User: The target is a stress-response A/B barrel domain-containing protein from Flavobacteriales.

Target sequence: MKKLTFLILLLTAVSNYAQKESIEAPLLHSVYFWLENPNSTTDQAAFEAAIQKLIITNPQGLRSYLGKPARTELREVVDNSYTYAYIMTFESREAEAAYQTDPTHLRFIDEAQHLWKKVVVYDAVPIMD

Starting nanobody: DVQLVESGGGLVQAGGSLRLSCAASGFTFDDYKMYWGRQAPGKGREWVSGILPRGSIKAYASSVKGRFTISRDNAKNTLYLQMNNLKPEDTALYYCARVIRTGPPNADSEYWGQGTQVTVSS

In silico complex, binder last:
């Protein structure tokens, strides 16, 4: 009785431990922006204000990250040319589609689209189940 | 039960500062994004500021940006609003809100506290 209970708790603990190290994202929406004027502090402030408001007010996004190039040691595969990295997770493809037409996203486009010259999007789903 | 209790309001002269607090209980505070909102006499509720669960991203209404700072202390289950350079237009009842998803995936809803009054005299 006690040995079975201990074994069940141990298996549960191991499972939870492994799960803590993975990013849980049913859909991972990764976006890289190249600003027209990447060294303009005015444009940086305007873009950051607009995208932070999008992240805070948008109802479809689950988790988010906003960053700049980390400037890790240069290697052929390292691209530090973008200005901002923006990552948002969604519960489904349908949620991502709703995001694209949501008033909060349309406002972001209206306020900020003139600030960038290039955007690249990588949408991904988990390879498991 | 979920409770949100705002405090730190009061009467202050224009140009002054106040720090509002929102004590949260009855839920896992650091799982939720939080808002501050306000309601001036005779007006509808206005969104003021928001913050992600871990505090990594913050946003402000254009009317308060540069003057107000939102923050949170997840160890104390407390949300804050530092209000500087206050103006008579900032006079309102200030509410904190827990933001949750309800119904379809594109919907959010809010649970509001009772509010704390801020009155800014000219």
């Amino acid at each position: 009785m006690k040995k079975l209970t201990f074994l069940i708790l141990l298996l549960t603990a191991v499972s939870n431990y492994a799960q803590k190290e993975s990013i849980e994202a049913p859909l991972l929406h990764s976006v890289y922006f190249w600003l027209e004027n990447p060294n303009s502090t005015t444009d940086q402030a305007a873009f950051e204000a607009a995208i932070q408001k999008l992240i805070i007010t948008n109802p479809q996004g689950l988790r988010s990250y906003l960053g700049k190039p980390a400037r890790t040691e240069l290697r052929e595969v390292v691209d530090n040319s973008y200005t901002y990295a923006y990552i948002m997770t969604f519960e489904s493809r349908e949620a991502e589609a709703a995001y694209q037409t949501d008033p909060t996203h349309l406002r972001f486009i209206d306020e900020a689209q003139h600030l960038w010259k290039k955007v690249v999007v990588y949408d991904a789903v988990p390879i498991m189940d | 039960d979920v409770q949100l209790v705002e405090s730190g309001g009061g009467l202050v002269q224009a140009g002054g500062s106040l720090r509002l607090s929102c004590a949260a209980s009855g839920f896992t505070f650091d799982d939720y994004k939080m808002y501050w909102g306000r309601q001036a006499p005779g007006k509808g509720r206005e969104w003021v500021s928001g913050i992600l669960p871990r505090g990594s991203i913050k946003a402000y209404a254009s009317s308060v940006k540069g003057r107000f700072t939102i923050s949170r202390d997840n160890a104390k289950n407390t949300l804050y609003l530092q209000m500087n350079n206050l103006k008579p237009e900032d006079t309102a009842l200030y509410y904190c809100a827990r933001v949750i998803r309800t119904g379809p995936p594109n919907a959010d809803s809010e649970y509001w506290g009772q509010g704390t009054q801020v009155t800014v005299s000219s």

Expert: The structures and effects on binding discussed here are a prediction model's presumably sensible guesses, and none is measured.

User: With residues numbered sequentially along each chain, what does R101Y + P105S do to the nanobody?

Expert: In CDR3, Arg101 hydrogen-bonds to the backbone of target Pro59 and Gln60 and lies against Gln60 and Leu62. Binder Pro105 only grazes target Glu91 and Ala95. Predicted binding is greatly reduced, so the starting design remains the template. The candidate has no reliable placement, possibly because tyrosine cannot reproduce arginine's hydrogen bonds, though losing proline may also loosen the loop.

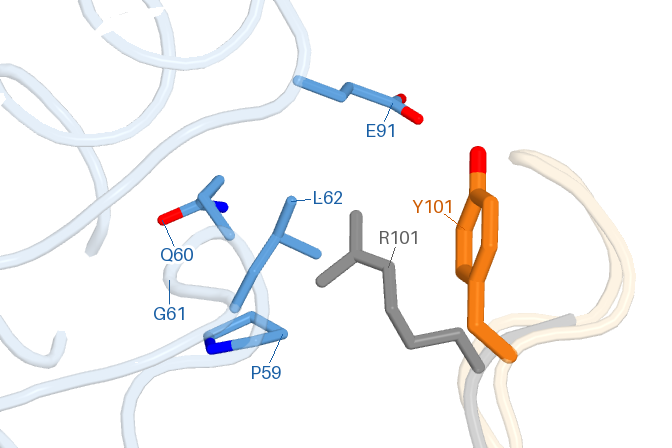
R101Y overlaid on the template's pose, with the old side chain gray, the new one orange, and target residues including Pro59, Gln60 and Leu62 blue. In every panel, a dashed line is a polar contact in that particular model; some don't hold up in repeat predictions, and the text doesn't count them.

User: What about I57F + A107D?

Expert: Ile57 in CDR2 rests on Gln52, Ile55 and Ile56 of a target helix, while Ala107 in CDR3 brushes target Pro59. This candidate scores far below the template. Its position on the target is uncertain. The ring may be too bulky for the helix surface, or the new charge may be unwelcome near the proline.

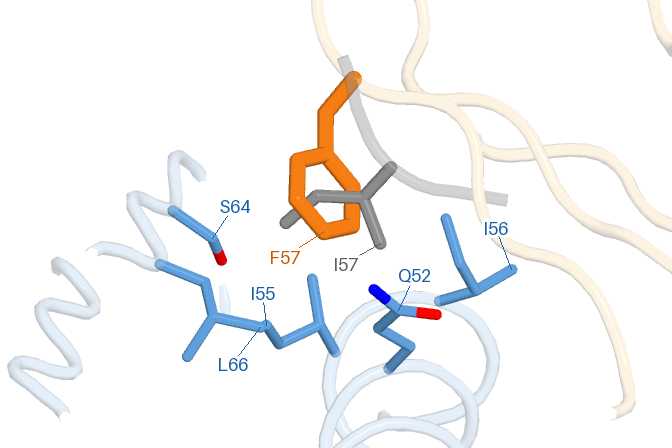
I57F beside target Gln52, Ile55 and Ile56.

User: And I57E + R101W?

Expert: These replace the same helix-facing isoleucine and the arginine bonded to target Pro59 and Gln60. Predicted binding is again sharply reduced. No dependable pose emerges. Glutamate would bring charge to a largely hydrophobic patch and tryptophan would offer fewer hydrogen-bond donors, so either could be responsible.

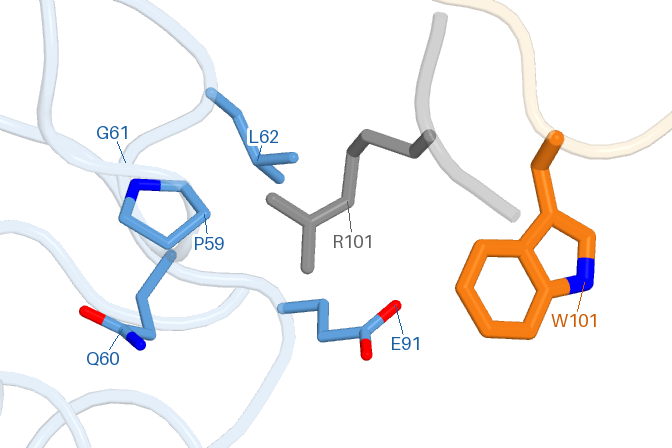
R101W overlaid on the template's pose, near target Pro59, Gln60 and Leu62.

User: How does G103T + P104A fare?

Expert: Neither Gly103 nor Pro104, both in CDR3, touches the target consistently. Predicted binding is greatly improved, and this candidate becomes the template. Thr103 now meets target Ala95, and the backbone of binder Ala104 hydrogen-bonds to target Gln60.

The pose also shifts. Binder Lys33 trades its backbone partner on the target, Ile56, for Ile55 and Gly61, and binder Val99 reaches target Thr57. Binder Ile57 and Ala59 lose target Ile56 and Lys53, respectively. Replacing glycine and proline changes the shapes a backbone can adopt, which probably lets the loop fit better, but neither mutation can be credited alone.

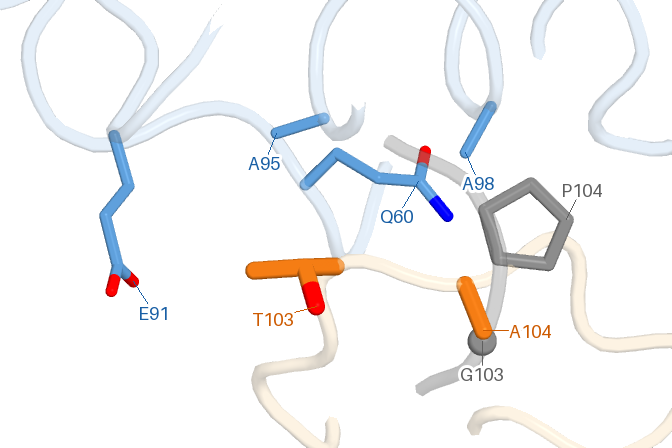
G103T + P104A near target Gln60, Glu91 and Ala95, with the earlier binder overlaid on the new pose.

User: What happens with I57L + I100V?

Expert: Binder Ile57 now contacts target Gln52 and Ile55, and Ile100 in CDR3 skims target Pro59. The candidate scores above the template, and both mutations are carried forward. Leu57 keeps those helix contacts and adds target Ile56. Val100 stays marginal, while binder Ser109 loses target Pro59. Leucine branches farther from the backbone, which may help it cover the helix, although its effect is not isolated.

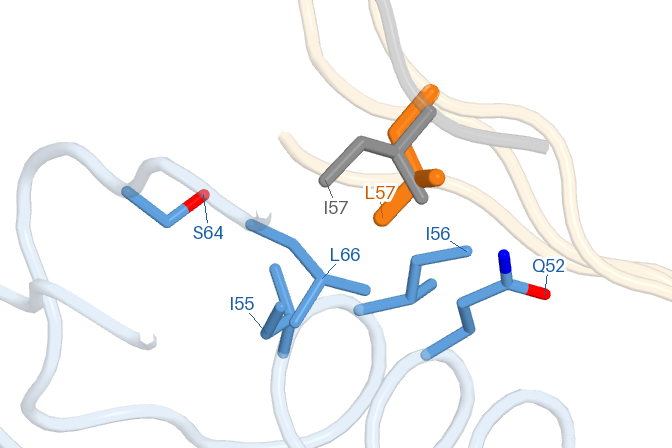
I57L beside target Gln52, Ile55 and Ile56.

User: What does V100I + T103S do?

Expert: Binder Val100 hardly reaches target Pro59, and Thr103 sits against target Glu91 and Ala95. Predicted binding is essentially unchanged, so the template stays. Ile100 is just as peripheral, and Ser103 retains only target Ala95, suggesting that threonine's methyl group and the Glu91 contact matter little.

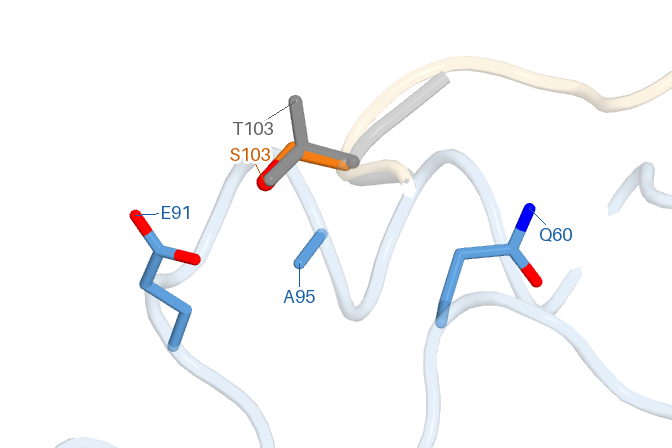
T103S with target Gln60, Glu91 and Ala95.

User: And K33T + T103M?

Expert: Lys33 in CDR1 hydrogen-bonds to the backbone of target Ile55, Asn58 and Gly61 and leans on Ile56. Binder Thr103 touches target Glu91 and Ala95. The pair scores far below the template and cannot be placed with confidence. Threonine is probably too short to replace lysine's charged tip among the backbone carbonyls at the helix end, though methionine's bulk could contribute.

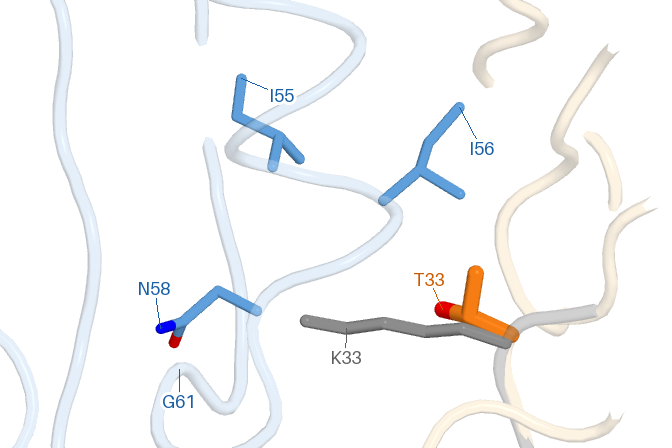
K33T overlaid on the template's pose, near target Ile55, Ile56, Asn58 and Gly61.

User: How about K33R + L57I?

Expert: Binder Lys33 makes those same backbone bonds, and Leu57 covers target Gln52, Ile55 and Ile56. Predicted binding is strongly reduced. Arg33 still bonds to target Ile55 and Asn58 but misses Gly61. Binder Ile57 loses target Ile56, and binder Val99 loses target Pro59. Arginine's broad, flat end may fit this site poorly despite its positive charge, but undoing the leucine may share the blame.

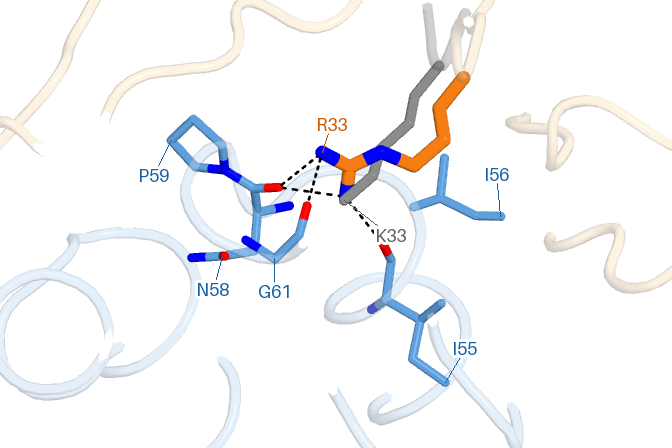
K33R with target Ile55, Asn58 and Gly61.

User: What comes of T102N + P105L?

Expert: In CDR3, Thr102 lies against target Pro59, with a hydrogen bond between their backbones, and Pro105 rests on target Ala98. This one scores far below the template. Asn102 preserves the threonine's contacts, but Leu105 finds no lasting partner. Binder Thr103 also leaves target Ala95, and binder Ala104 loses its bond to target Gln60, suggesting that the pair disturbs the loop's shape.

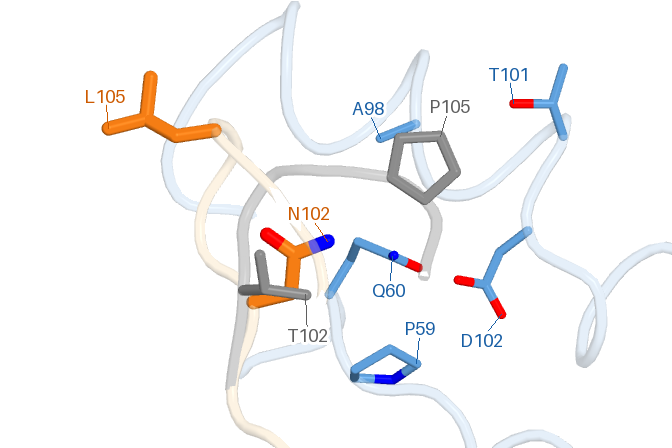
T102N + P105L near target Pro59, Gln60 and Ala98.

User: What about I51W + A59Q?

Expert: Both sit in CDR2, where Ile51 grazes target Ile56 and Ala59 contacts target Gln52. Predicted binding is reduced by a wide margin. There is no trustworthy pose to inspect. Both side chains grow, so tryptophan might distort the nanobody locally, or glutamine might crowd the target helix.

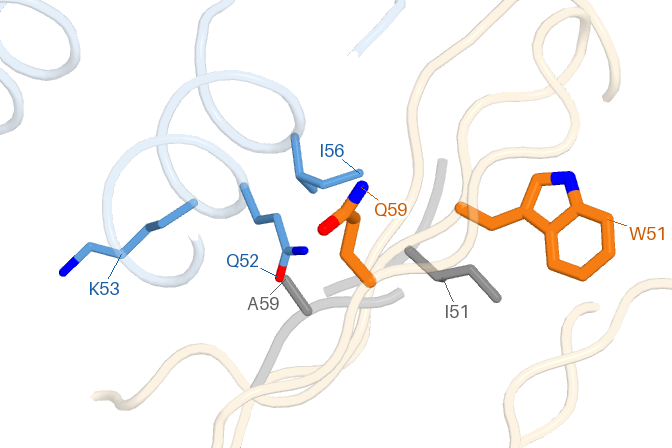
I51W + A59Q with target Gln52, Lys53 and Ile56.

User: And N106G + D108G?

Expert: In CDR3, the backbone of Asn106 hydrogen-bonds to target Asp102, while binder Asp108 has no consistent partner. The candidate scores about level with the template, which is kept. Gly106 makes the same bond, and Gly108 remains without a partner. Both side chains seem dispensable, as fits a contact made through the main chain.

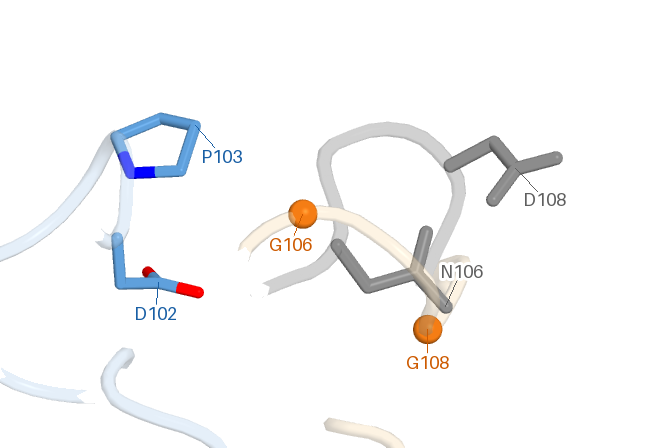
N106G + D108G near target Asp102 and Pro103.

User: What does L52I do?

Expert: Leu52 in CDR2 nestles against target Ile55 and Ile56. With this single mutation, predicted binding is greatly reduced. Ile52 scarcely reaches either residue. Leucine and isoleucine are alike in size and hydrophobicity, so shape is the likely cause: branching next to the backbone seems to leave the helix poorly covered.

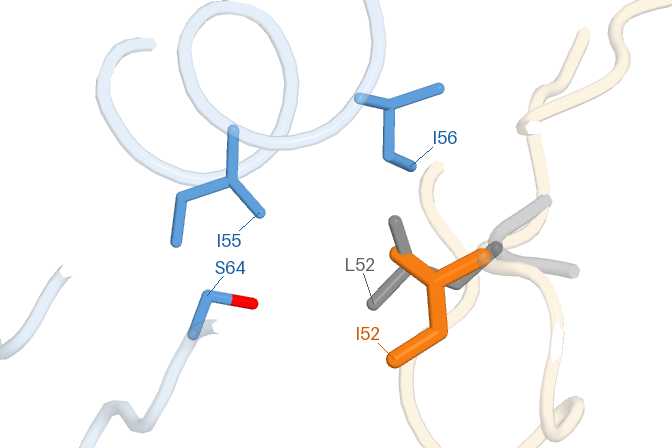
L52I beside target Ile55, Ile56 and Ser64.

User: How does V100I + A104V compare?

Expert: Binder Val100 brushes target Pro59, and the Ala104 backbone bonds to target Gln60. Predicted binding is about unchanged, and the template stands. Ile100 remains marginal, Val104 has no stable contact, and binder Pro105 leaves target Ala98. Meanwhile, the backbone of binder Thr102 picks up target Gln60, and Ser109 meets target Pro59. These gains may offset the losses.

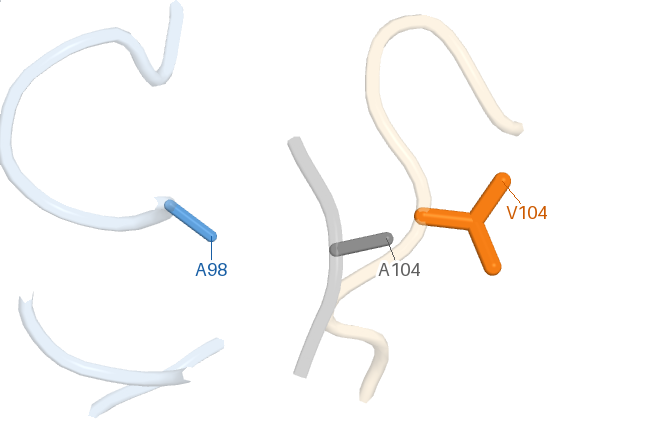
A104V near target Ala98.

User: What about L52S + P105E?

Expert: Binder Leu52 covers target Ile55 and Ile56, and Pro105 touches target Ala98. The candidate scores far below the template, and its docking is uncertain. Small, polar serine would probably give up the hydrophobic contact that L52I suggests is important, though glutamate may also unsettle CDR3.

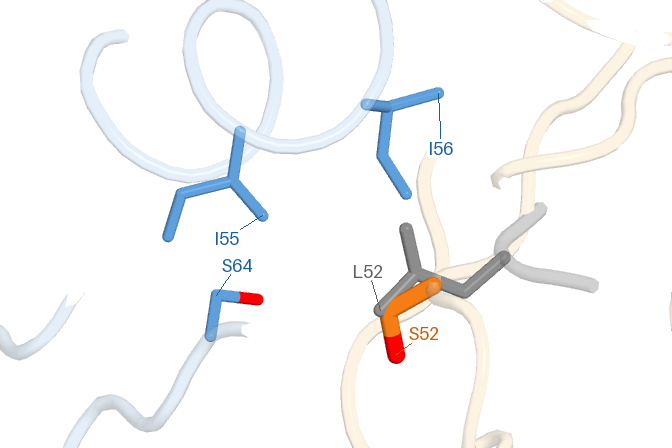
L52S beside target Ile55, Ile56 and Ser64.

User: And G50A + V99L?

Expert: Gly50 in CDR2 lies just within reach of target Ile56, and Val99 in CDR3 presses on target Thr57 and Pro59. Predicted binding is heavily reduced. No convincing complex forms in the prediction. Each mutation adds only one carbon, so there may be little spare room at one or both positions.

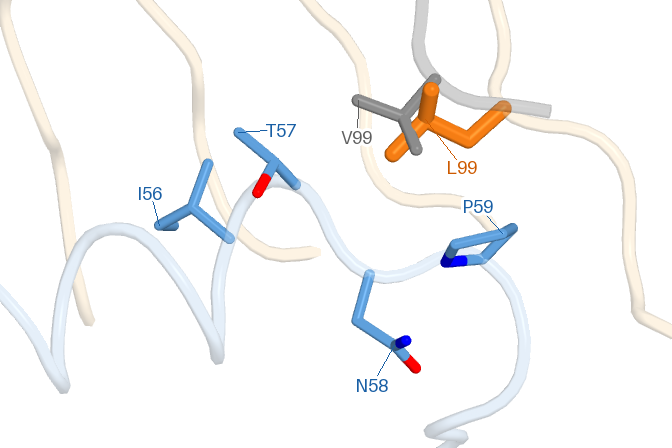
V99L with target Ile56, Thr57, Asn58 and Pro59.

User: What happens with Y32S?

Expert: Tyr32, next to Lys33 in CDR1, makes no persistent target contact. Predicted binding is improved, and the candidate becomes the template. Ser32 has no steady partner either, but CDR3 adjusts. Arg101 meets target Leu62, the Thr102 backbone bonds to target Gln60, and Ser109 touches target Pro59. Binder Ala104 and Pro105 lose target Gln60 and Ala98, respectively.

The smaller residue may give CDR3 room to settle. However, V100I + A104V produces a similar exchange without a gain, so the contacts do not fully explain this result.

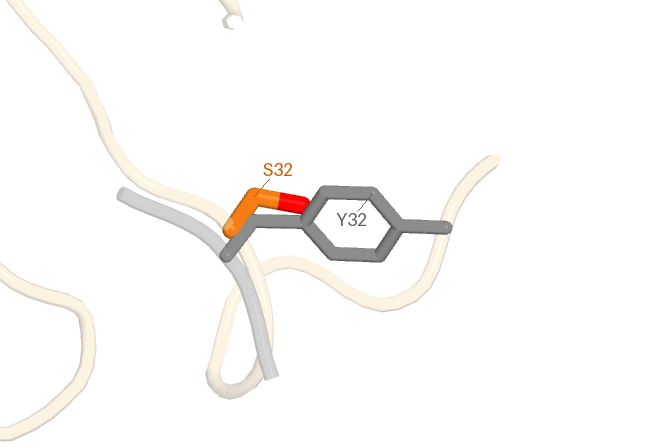
Y32S, with no target residue near enough to be drawn.

User: Which design is best overall?

Expert: The template carrying Y32S + I57L + I100V + G103T + A104 in place of Pro104 scores far above the starting nanobody, and its interface is predicted with confidence.

Final sequence: DVQLVESGGGLVQAGGSLRLSCAASGFTFDDSKMYWGRQAPGKGREWVSGILPRGSLKAYASSVKGRFTISRDNAKNTLYLQMNNLKPEDTALYYCARVVRTTAPNADSEYWGQGTQVTVSS

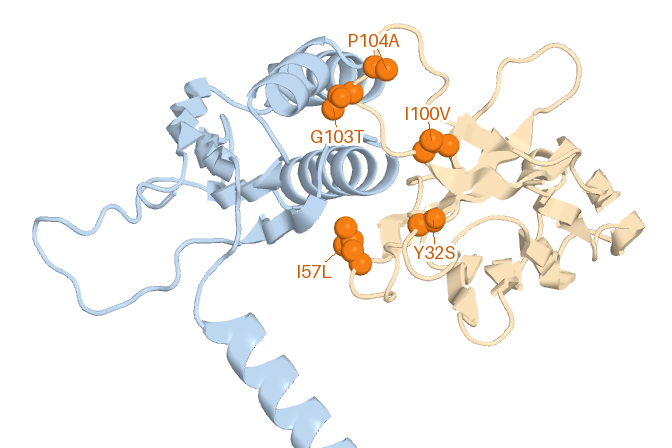
The final complex, with the target pale blue, the binder pale orange and side chains that differ from the start as orange spheres.

User: What does this target want from a binder?

Expert: The predictions favor closely fitted hydrophobic side chains against target Ile55 and Ile56. Leucine suits binder position 52 most clearly, and probably 57 too, while framework Trp47 and CDR2 Ala59 touch the same helix. They also favor lysine at binder position 33, donating hydrogen bonds to the backbone of target Ile55, Asn58 and Gly61.

In CDR3, the favored arrangement gathers Val99, Thr102 and Ser109 around target Pro59 and sets Arg101 against target Leu62. Binder position 103 accepts threonine or serine against target Ala95, position 104 accepts alanine or valine, and positions 100, 106 and 108 tolerate the substitutions tried. In CDR1, serine is preferred to tyrosine at 32.

The clearest thing to avoid is isoleucine at binder position 52. On the weaker evidence of paired mutations, the predictions also disfavor replacing binder Lys33 or Pro105, aromatic residues at 101, a ring or negative charge at 57, and extra bulk at 50, 51, 59 or 99.